Edits to a minibinder against a Sphingobacterium acetyltransferase

The target was an acetyltransferase (GNAT) family protein from Sphingobacterium.

Target sequence: MVLIRAYELRDRDVVLNIMQENIPAYFAQDEKEDLKYYLDFEMQQFFVLEVDNRVVACSGITVELEEHRAVICWDMVLPAEQGKGYGKKLLEHRIAILKELKTIDRIIVRTSQRTYLFYQKNGFVLNQIVKDYWAKDFDLYSMELLS

Starting binder sequence: GSVEELLRKTKKLLKLLKNYPDYLKEHPEEYKEFVRLDKEYSKIEEPDSEEREKARQLFIETLKFYEKAREAQ

Folding the sequences together gives this model.
Amino acid sequence: MVLIRAYELRDRDVVLNIMQENIPAYFAQDEKEDLKYYLDFEMQQFFVLEVDNRVVACSGITVELEEHRAVICWDMVLPAEQGKGYGKKLLEHRIAILKELKTIDRIIVRTSQRTYLFYQKNGFVLNQIVKDYWAKDFDLYSMELLS
Amino acid sequence: GSVEELLRKTKKLLKLLKNYPDYLKEHPEEYKEFVRLDKEYSKIEEPDSEEREKARQLFIETLKFYEKAREAQ
Repeated sequence: MVLIRAYELRDRDVVLNIMQENIPAYFAQDEKEDLKYYLDFEMQQFFVLEVDNRVVACSGITVELEEHRAVICWDMVLPAEQGKGYGKKLLEHRIAILKELKTIDRIIVRTSQRTYLFYQKNGFVLNQIVKDYWAKDFDLYSMELLS
Repeated sequence: GSVEELLRKTKKLLKLLKNYPDYLKEHPEEYKEFVRLDKEYSKIEEPDSEEREKARQLFIETLKFYEKAREAQ
């Protein structure tokens, strides 16, 4: 049974492990500290996806009210659970939330060359590339959802 | 992240560390070095990739130090 729910503090270790399992394929090792900082100090709305009571994926939303935009962030799926549509389920869940917010004009994602095709297939358009932004060989791919 | 973003995070951690005075008394040279490096790196205009990596390492080490301070409490 697939369930999407809000992140709780008890999920911290499993979320960090999901990231660890995606290193180095999708993240650099040094980015793990960025996730720790996010979970401890920057998190707004963060979600986990459970399959049979086991957390296998996570993702978040950051609303930037002054800019009238929302940022999709920290999309991660355990490698063994990839290719089963869980990332898309988490993305659709968050887009539905954001489309009900009347104060948001733009939905963006900041991702890398390793994952941008997922967002492109789901209606995002690439606006900017910055080489080695996240780490050596991990470029910023800044993308925006077409309305 | 950008050097500005990394240093902002580092500055927040250095401020929060003041809530752990006993730990800072036990590890004063590490704290002083983090403060010194934050000030040094904050002066860099238009940082290159090597300078961005140094700011990233400072952030990482400051976060590890902060986590140890919390755990010692």

All structures and changes in binding described here were computed, and none was checked by experiment.

1. The first candidate made two edits, F59R/Y66W, in helix 4 of the starting design, which served as the initial baseline. Binder Phe59 lay against target Glu33, Asp34 and Tyr37, and binder Tyr66 against target Phe41. Incorporating the pair was predicted to reduce affinity sharply, and it was set aside. No reliable bound arrangement emerged. Trading a packed ring for a charge may have been costly, as may the bulkier tryptophan, but their effects could not be separated.

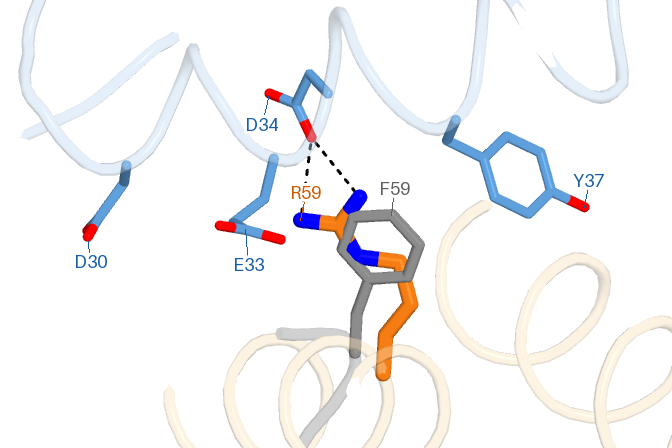
F59R is shown near target Asp30, Glu33, Asp34 and Tyr37, with the old side chain gray, the new one orange and target residues blue. Only one of the repeated predictions is pictured each time, with dashes for its possible hydrogen bonds; the discussion ignores those that don't recur across predictions.

2. R56E/F59E placed two acids on helix 4. Binder Arg56 had hydrogen-bonded to the backbone of target Trp134, while Phe59 covered target Glu33, Asp34 and Tyr37. Compared with the baseline, these edits produced roughly equivalent predicted binding and were not kept. The binder sat differently, with Glu56 against target Tyr37 and near the like-charged Glu42, and Glu59 hydrogen-bonded to target Tyr133. The tie therefore said little about whether acids suited the original arrangement.

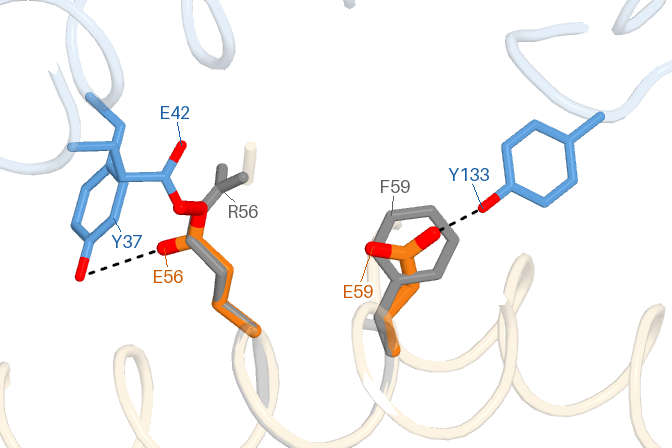
R56E/F59E is shown with target Tyr37, Glu42 and Tyr133, with the old binder laid onto the new pose.

3. R56Y replaced the same arginine, and its bond to the target's Trp134 backbone, with an aromatic side chain. Predicted binding after this edit was worse than that of the baseline, which stayed in place. The variant could not be positioned with confidence. Plausibly, a rigid, neutral ring suited this acidic part of the target less well than a flexible positive side chain.

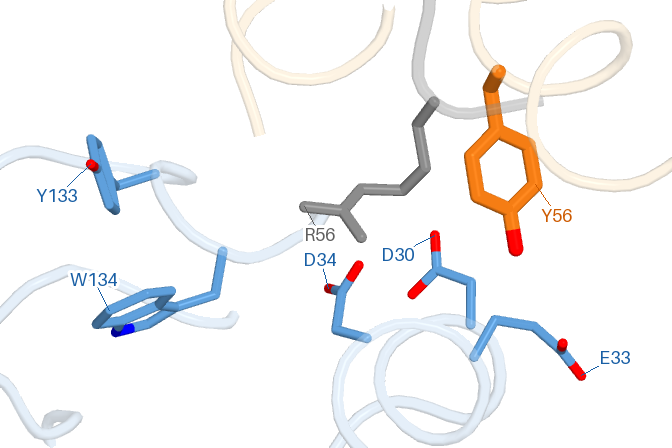
R56Y is shown with target Asp30, Glu33, Asp34, Tyr133 and Trp134.

4. R52K/I60H changed binder Arg52, which only grazed the target's Lys131 to Tyr133 stretch, and Ile60, which rested on target Asp30 and Glu33. The variant was expected to bind about as well as the baseline and was not adopted. Lys52 had no steady partner, while His60 kept the packing and hydrogen-bonded to target Asp34 and the Asp30 backbone. However, binder Lys9 switched from target Asp34 to Glu42, and binder Gln57 lost its bond to Asp30. Gains and losses may have cancelled.

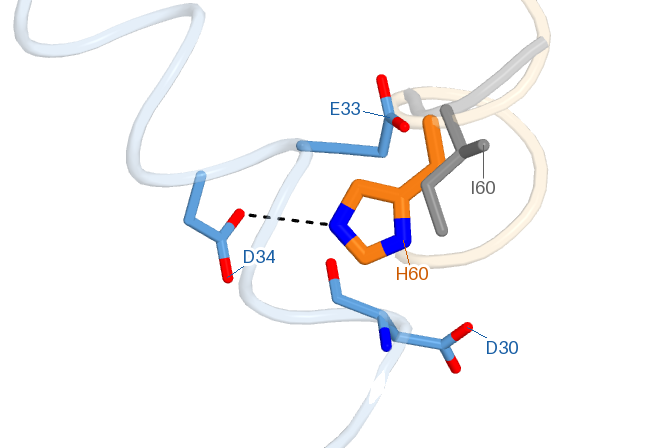
I60H is shown with target Asp30, Glu33 and Asp34.

5. F59W enlarged the binder ring that lay on target Glu33, Asp34 and Tyr37. Of the two designs, the better predicted binder was the baseline. The variant had no dependable pose, so its contacts were unknown, but tryptophan may have been too large for the space phenylalanine occupied.

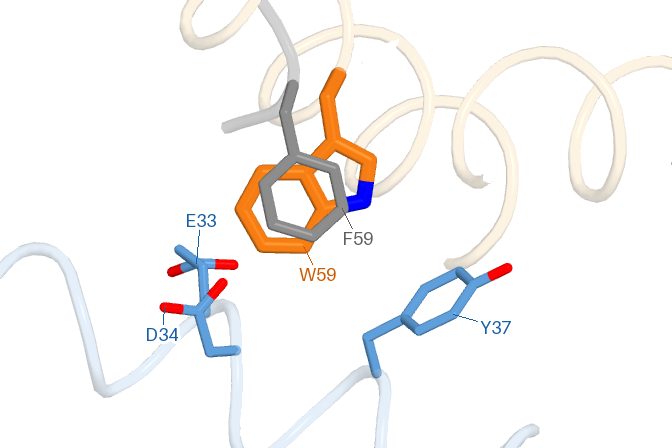
F59W is shown with target Glu33, Asp34 and Tyr37.

6. F59L put a smaller, nonaromatic side chain over the same target residues. Incorporating it was predicted to reduce affinity, and Phe59 stayed. Again the binder found no convincing placement. Together with the tryptophan result, this suggested that hydrophobicity alone was insufficient and that the original pose depended on phenylalanine's size and flat shape.

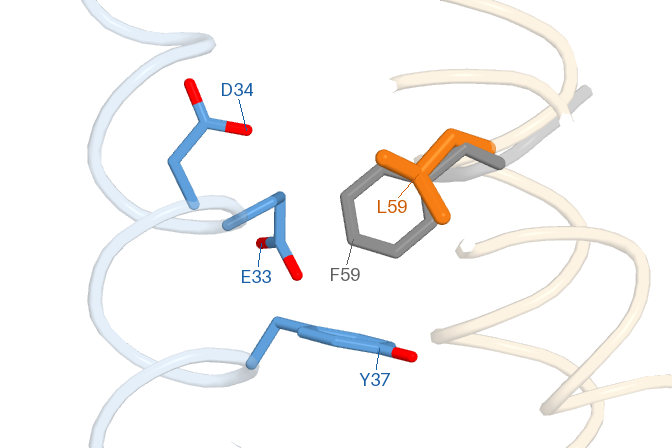
F59L is shown with target Glu33, Asp34 and Tyr37.

7. K12N altered helix 1, where binder Lys12 leaned on target Phe41. Compared with the baseline, this edit produced far tighter predicted binding, and the candidate became the new baseline. Asn12 hydrogen-bonded to target Tyr37, although binder Arg70 lost its salt bridge to target Asp40. A short, neutral amide probably suited this aromatic patch because it could engage the tyrosine without bringing a charge into a partly buried space.

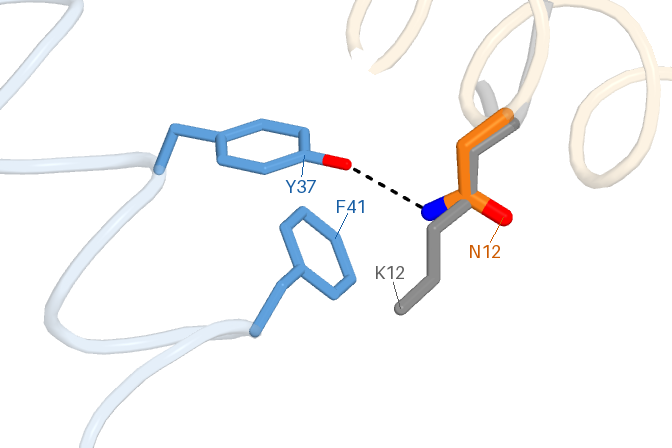
K12N is shown with target Tyr37 and Phe41.

8. G1L/K9I changed the binder's first residue, which brushed target Tyr133 and Trp134, and helix 1 Lys9, which formed a salt bridge with target Asp34 and lay along Tyr37. Predicted binding after these edits was far worse than that of the baseline, and both were dropped. No trustworthy pose was obtained. Isoleucine could not have preserved the salt bridge, a likely cost, although the new leucine may also have contributed.

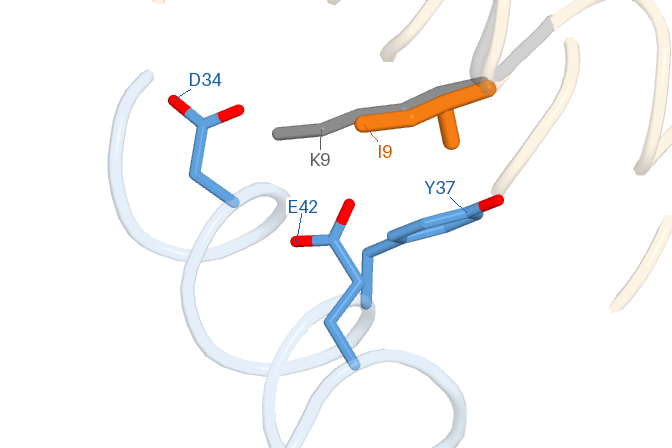
K9I is shown with target Asp34, Tyr37 and Glu42, with the variant laid onto the earlier design's pose.

9. K9Y/Q57R replaced binder Lys9, the partner of target Asp34 and Tyr37, and helix 4 Gln57, which hydrogen-bonded to target Asp30. The variant was expected to bind much less tightly than the baseline and was discarded. Tyr9 lay against target Tyr37 and Glu42, and Arg57 formed a salt bridge with Asp30, while binder Glu67 lost its bridge to target Lys36. Both candidates lacking a positive charge at position 9 had fared badly, suggesting that it mattered, though neither isolated that change.

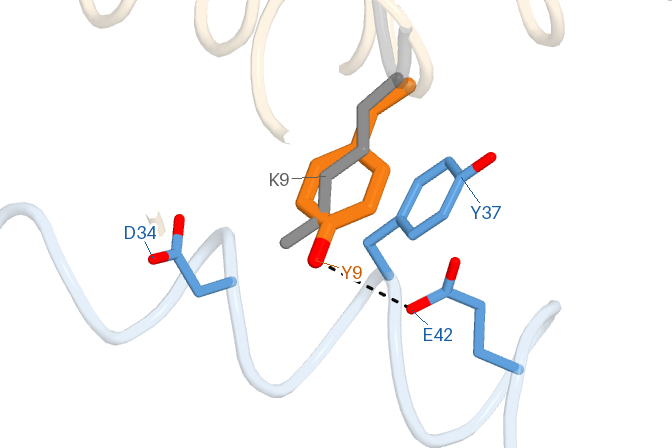
K9Y is shown with target Asp34, Tyr37 and Glu42.

10. E53Y replaced a helix 4 glutamate that sat near target Asp30. Of the two designs, the better predicted binder was the variant, which became the baseline. Tyr53 itself made no lasting contact with the target, so the benefit probably came from removing repulsion between neighboring acids. Shifts elsewhere, including a new salt bridge from binder Arg56 to target Asp34, may also have helped.

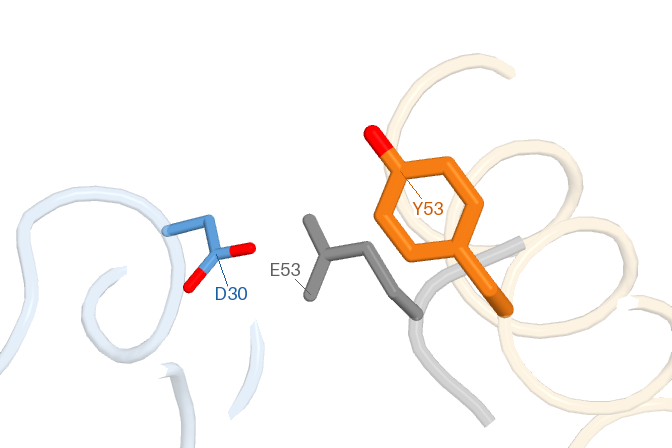
E53Y is shown with target Asp30.

11. R52K/L63Y changed two helix 4 residues: Arg52, which scarcely reached target Tyr133, and Leu63, which rested on target Glu33. Incorporating the pair was predicted to boost affinity, and both edits were carried forward. Lys52 hydrogen-bonded to the target's Tyr133 backbone. Tyr63 spread across target Glu33, Lys36 and Tyr37 and hydrogen-bonded to target Arg12 and Asp40. The ring's broader coverage was a plausible explanation, but this candidate alone could not divide the credit.

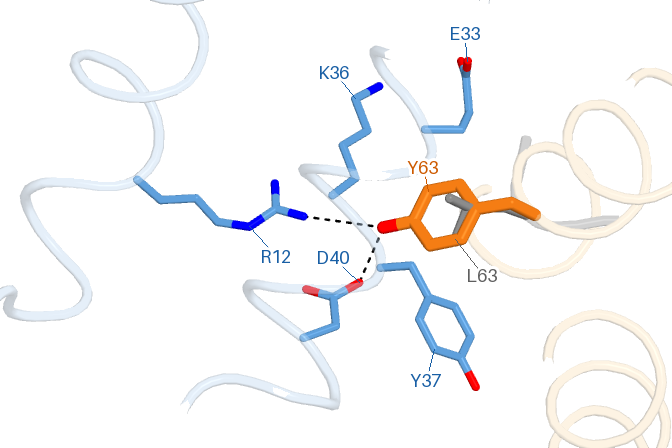
L63Y is shown with target Arg12, Glu33, Lys36, Tyr37 and Asp40.

12. K9R/R56K exchanged two basic binder residues, both salt-bridged to target Asp34. Lys9 also touched target Tyr37, and Arg56 bonded to the target's Asp30 backbone. Compared with the baseline, the exchange produced about equivalent predicted binding and was not retained. Arg9 kept the old contacts and added a bridge to target Glu42, while Lys56 still paired with Asp34 and lay against Asp30. In this pose, positive charge seemed to matter more than which residue supplied it.

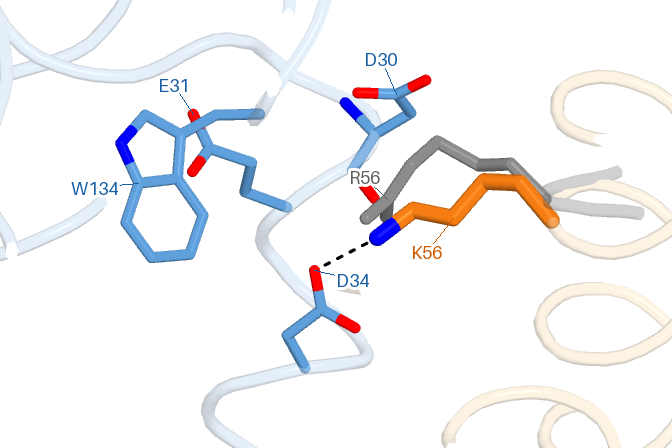
R56K is shown with target Asp30, Glu31, Asp34 and Trp134.

13. I60H, now on its own, replaced the binder isoleucine resting on target Asp30 and Glu33. Predicted binding after the edit was far worse than that of the baseline, so Ile60 stayed. His60 kept the packing and bonded to the Asp30 backbone, but binder Gln57 and Tyr63 lost their hydrogen bonds to target Asp30 and Arg12, respectively. Histidine had been tolerated in candidate 4, where it also reached target Asp34 and there was no Tyr63 to disturb. Its effect apparently depended on its neighbors, though the contacts hardly explained so large a drop.

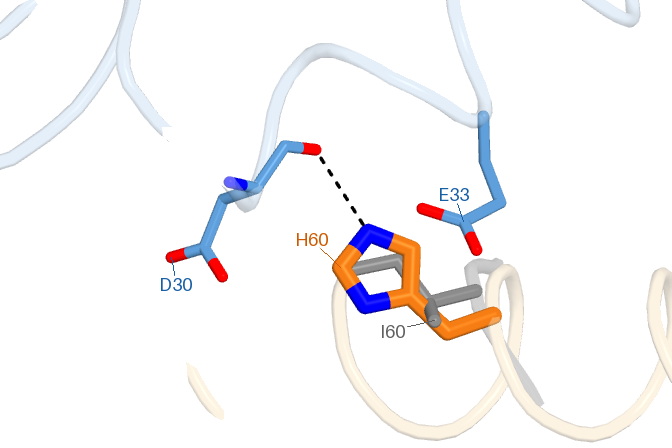
I60H is shown with target Asp30 and Glu33.

14. L6R changed a helix 1 leucine that only skimmed target Asp34. The variant was expected to bind about as well as the baseline, which was retained. Arg6 formed a salt bridge with Asp34 and bonded to the target's Trp134 backbone. Meanwhile, binder Arg56 moved its bridge from Asp34 to target Asp30, and binder Lys52 lost its backbone bond. The new arginine seemed mostly to take over a partner that was already served.

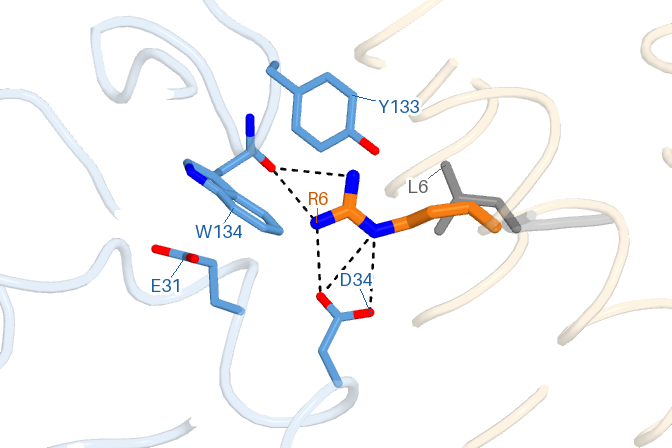
L6R is shown with target Glu31, Asp34, Tyr133 and Trp134.

15. R56G/Y66I replaced binder Arg56, which engaged target Asp34 and the Asp30 backbone, and Tyr66, which lay against target Phe41. Of the two designs, the better predicted binder by far was the baseline. Neither new residue held a contact with the target, and binder Lys9 lost its bridge to Asp34. Lost charge pairing, lost aromatic packing and glycine's tendency to destabilize helices could each have contributed.

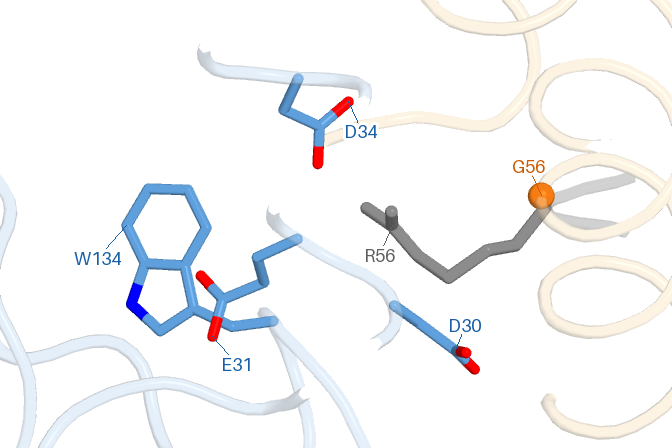
R56G is shown with target Asp30, Glu31, Asp34 and Trp134.

16. Y63F removed the hydroxyl through which binder Tyr63 bonded to target Arg12 and Asp40. Incorporating it was predicted to leave affinity about the same, and the baseline stood. Phe63 still covered target Glu33, Lys36 and Tyr37, suggesting that the ring did most of the work. Hydrogen bonds near the surface often add little because they replace similar bonds to water.

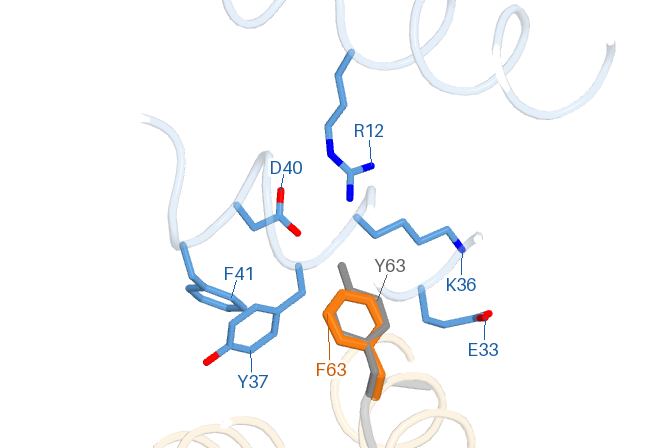
Y63F is shown with target Arg12, Glu33, Lys36, Tyr37, Asp40 and Phe41.

17. R8N replaced the helix 1 arginine that formed a salt bridge with target Glu42. Compared with the baseline, the edit produced much the same predicted binding and was not kept. Asn8 had no regular partner on the target, so the bridge appeared dispensable, perhaps because water screened the charges.

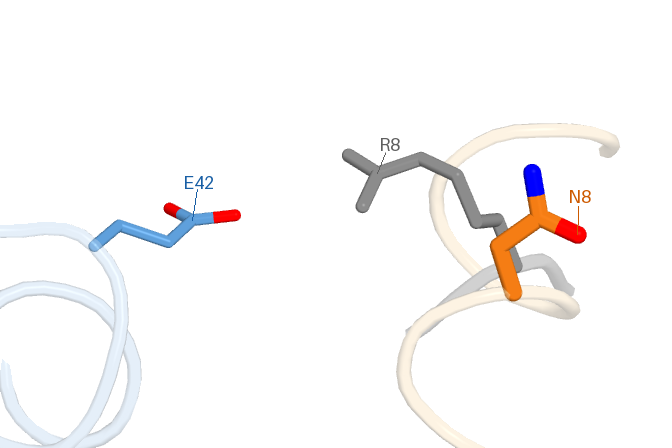
R8N is shown with target Glu42.

18. K52S shortened the binder side chain that bonded to the backbone of target Tyr133. Predicted binding after the edit was on par with that of the baseline, which remained unchanged. Ser52 made no stable contact, while binder Ser2 and Arg56 gained hydrogen bonds to target Tyr133 and Trp134, respectively. Those may have compensated, but the result pointed toward L63Y as the likelier source of the gain in candidate 11.

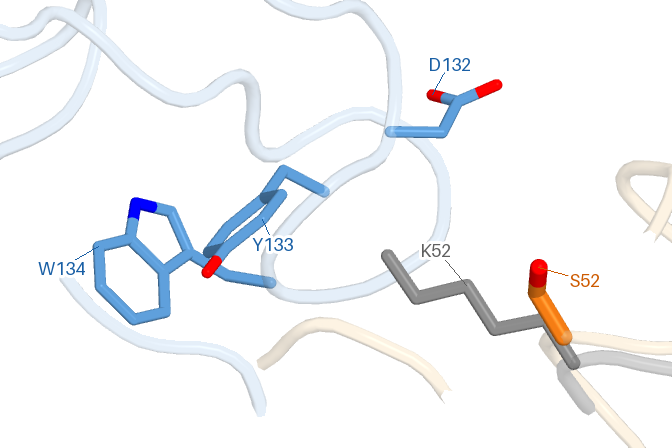
K52S is shown with target Asp132, Tyr133 and Trp134.

19. L16G removed a helix 1 side chain that rested on target Phe41. The variant was expected to bind about as tightly as the baseline and was not adopted. Gly16 no longer made a steady contact. Binder Leu13 and Tyr66 may have covered Phe41 well enough without it.

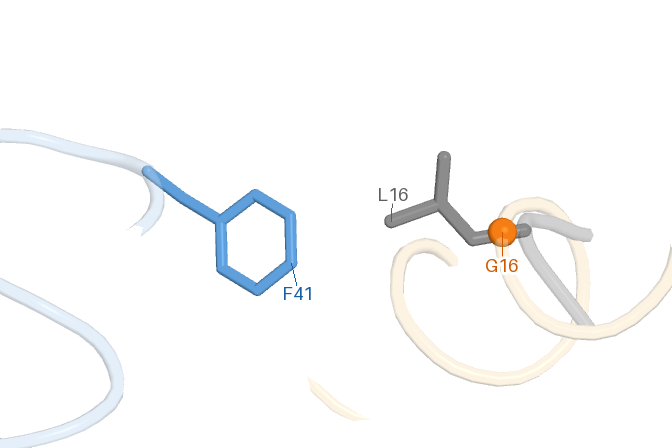
L16G is shown with target Phe41.

The best design overall was candidate 11, carrying K12N/R52K/E53Y/L63Y. It was predicted to bind far better than the starting design, and its interface was modelled with confidence.

Final binder sequence: GSVEELLRKTKNLLKLLKNYPDYLKEHPEEYKEFVRLDKEYSKIEEPDSEEKYKARQLFIETYKFYEKAREAQ

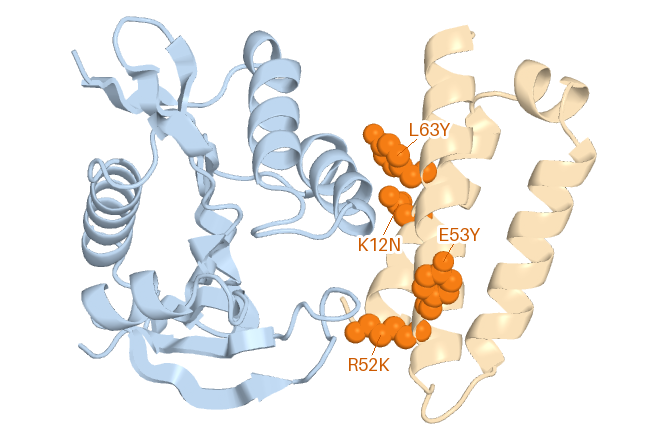
The final complex is shown with the target pale blue, the binder pale orange and the side chains that differ from the start as orange spheres.

The predictions favored a binder whose helices 1 and 4 covered the target's acidic and aromatic surface from Asp30 to Glu42. Around target Tyr37, they favored a small, neutral hydrogen-bonding residue, asparagine, at binder position 12, phenylalanine at 59, and an aromatic ring at 63, with or without a hydroxyl. Isoleucine was the safer choice at 60. Binder Leu13 and Tyr66 covered target Phe41, although neither was tested alone.

Near target Asp30 and Asp34, the predictions favored lysine or arginine at binder positions 9 and 56, largely on evidence from paired edits, and a neutral residue over an acid at 53. The contacts at binder positions 8, 16 and 52 were individually dispensable, and an extra positive charge at 6 added little. The changes to avoid were leucine or tryptophan at 59, histidine at 60 in the final interface, and uncharged residues at 9 or 56.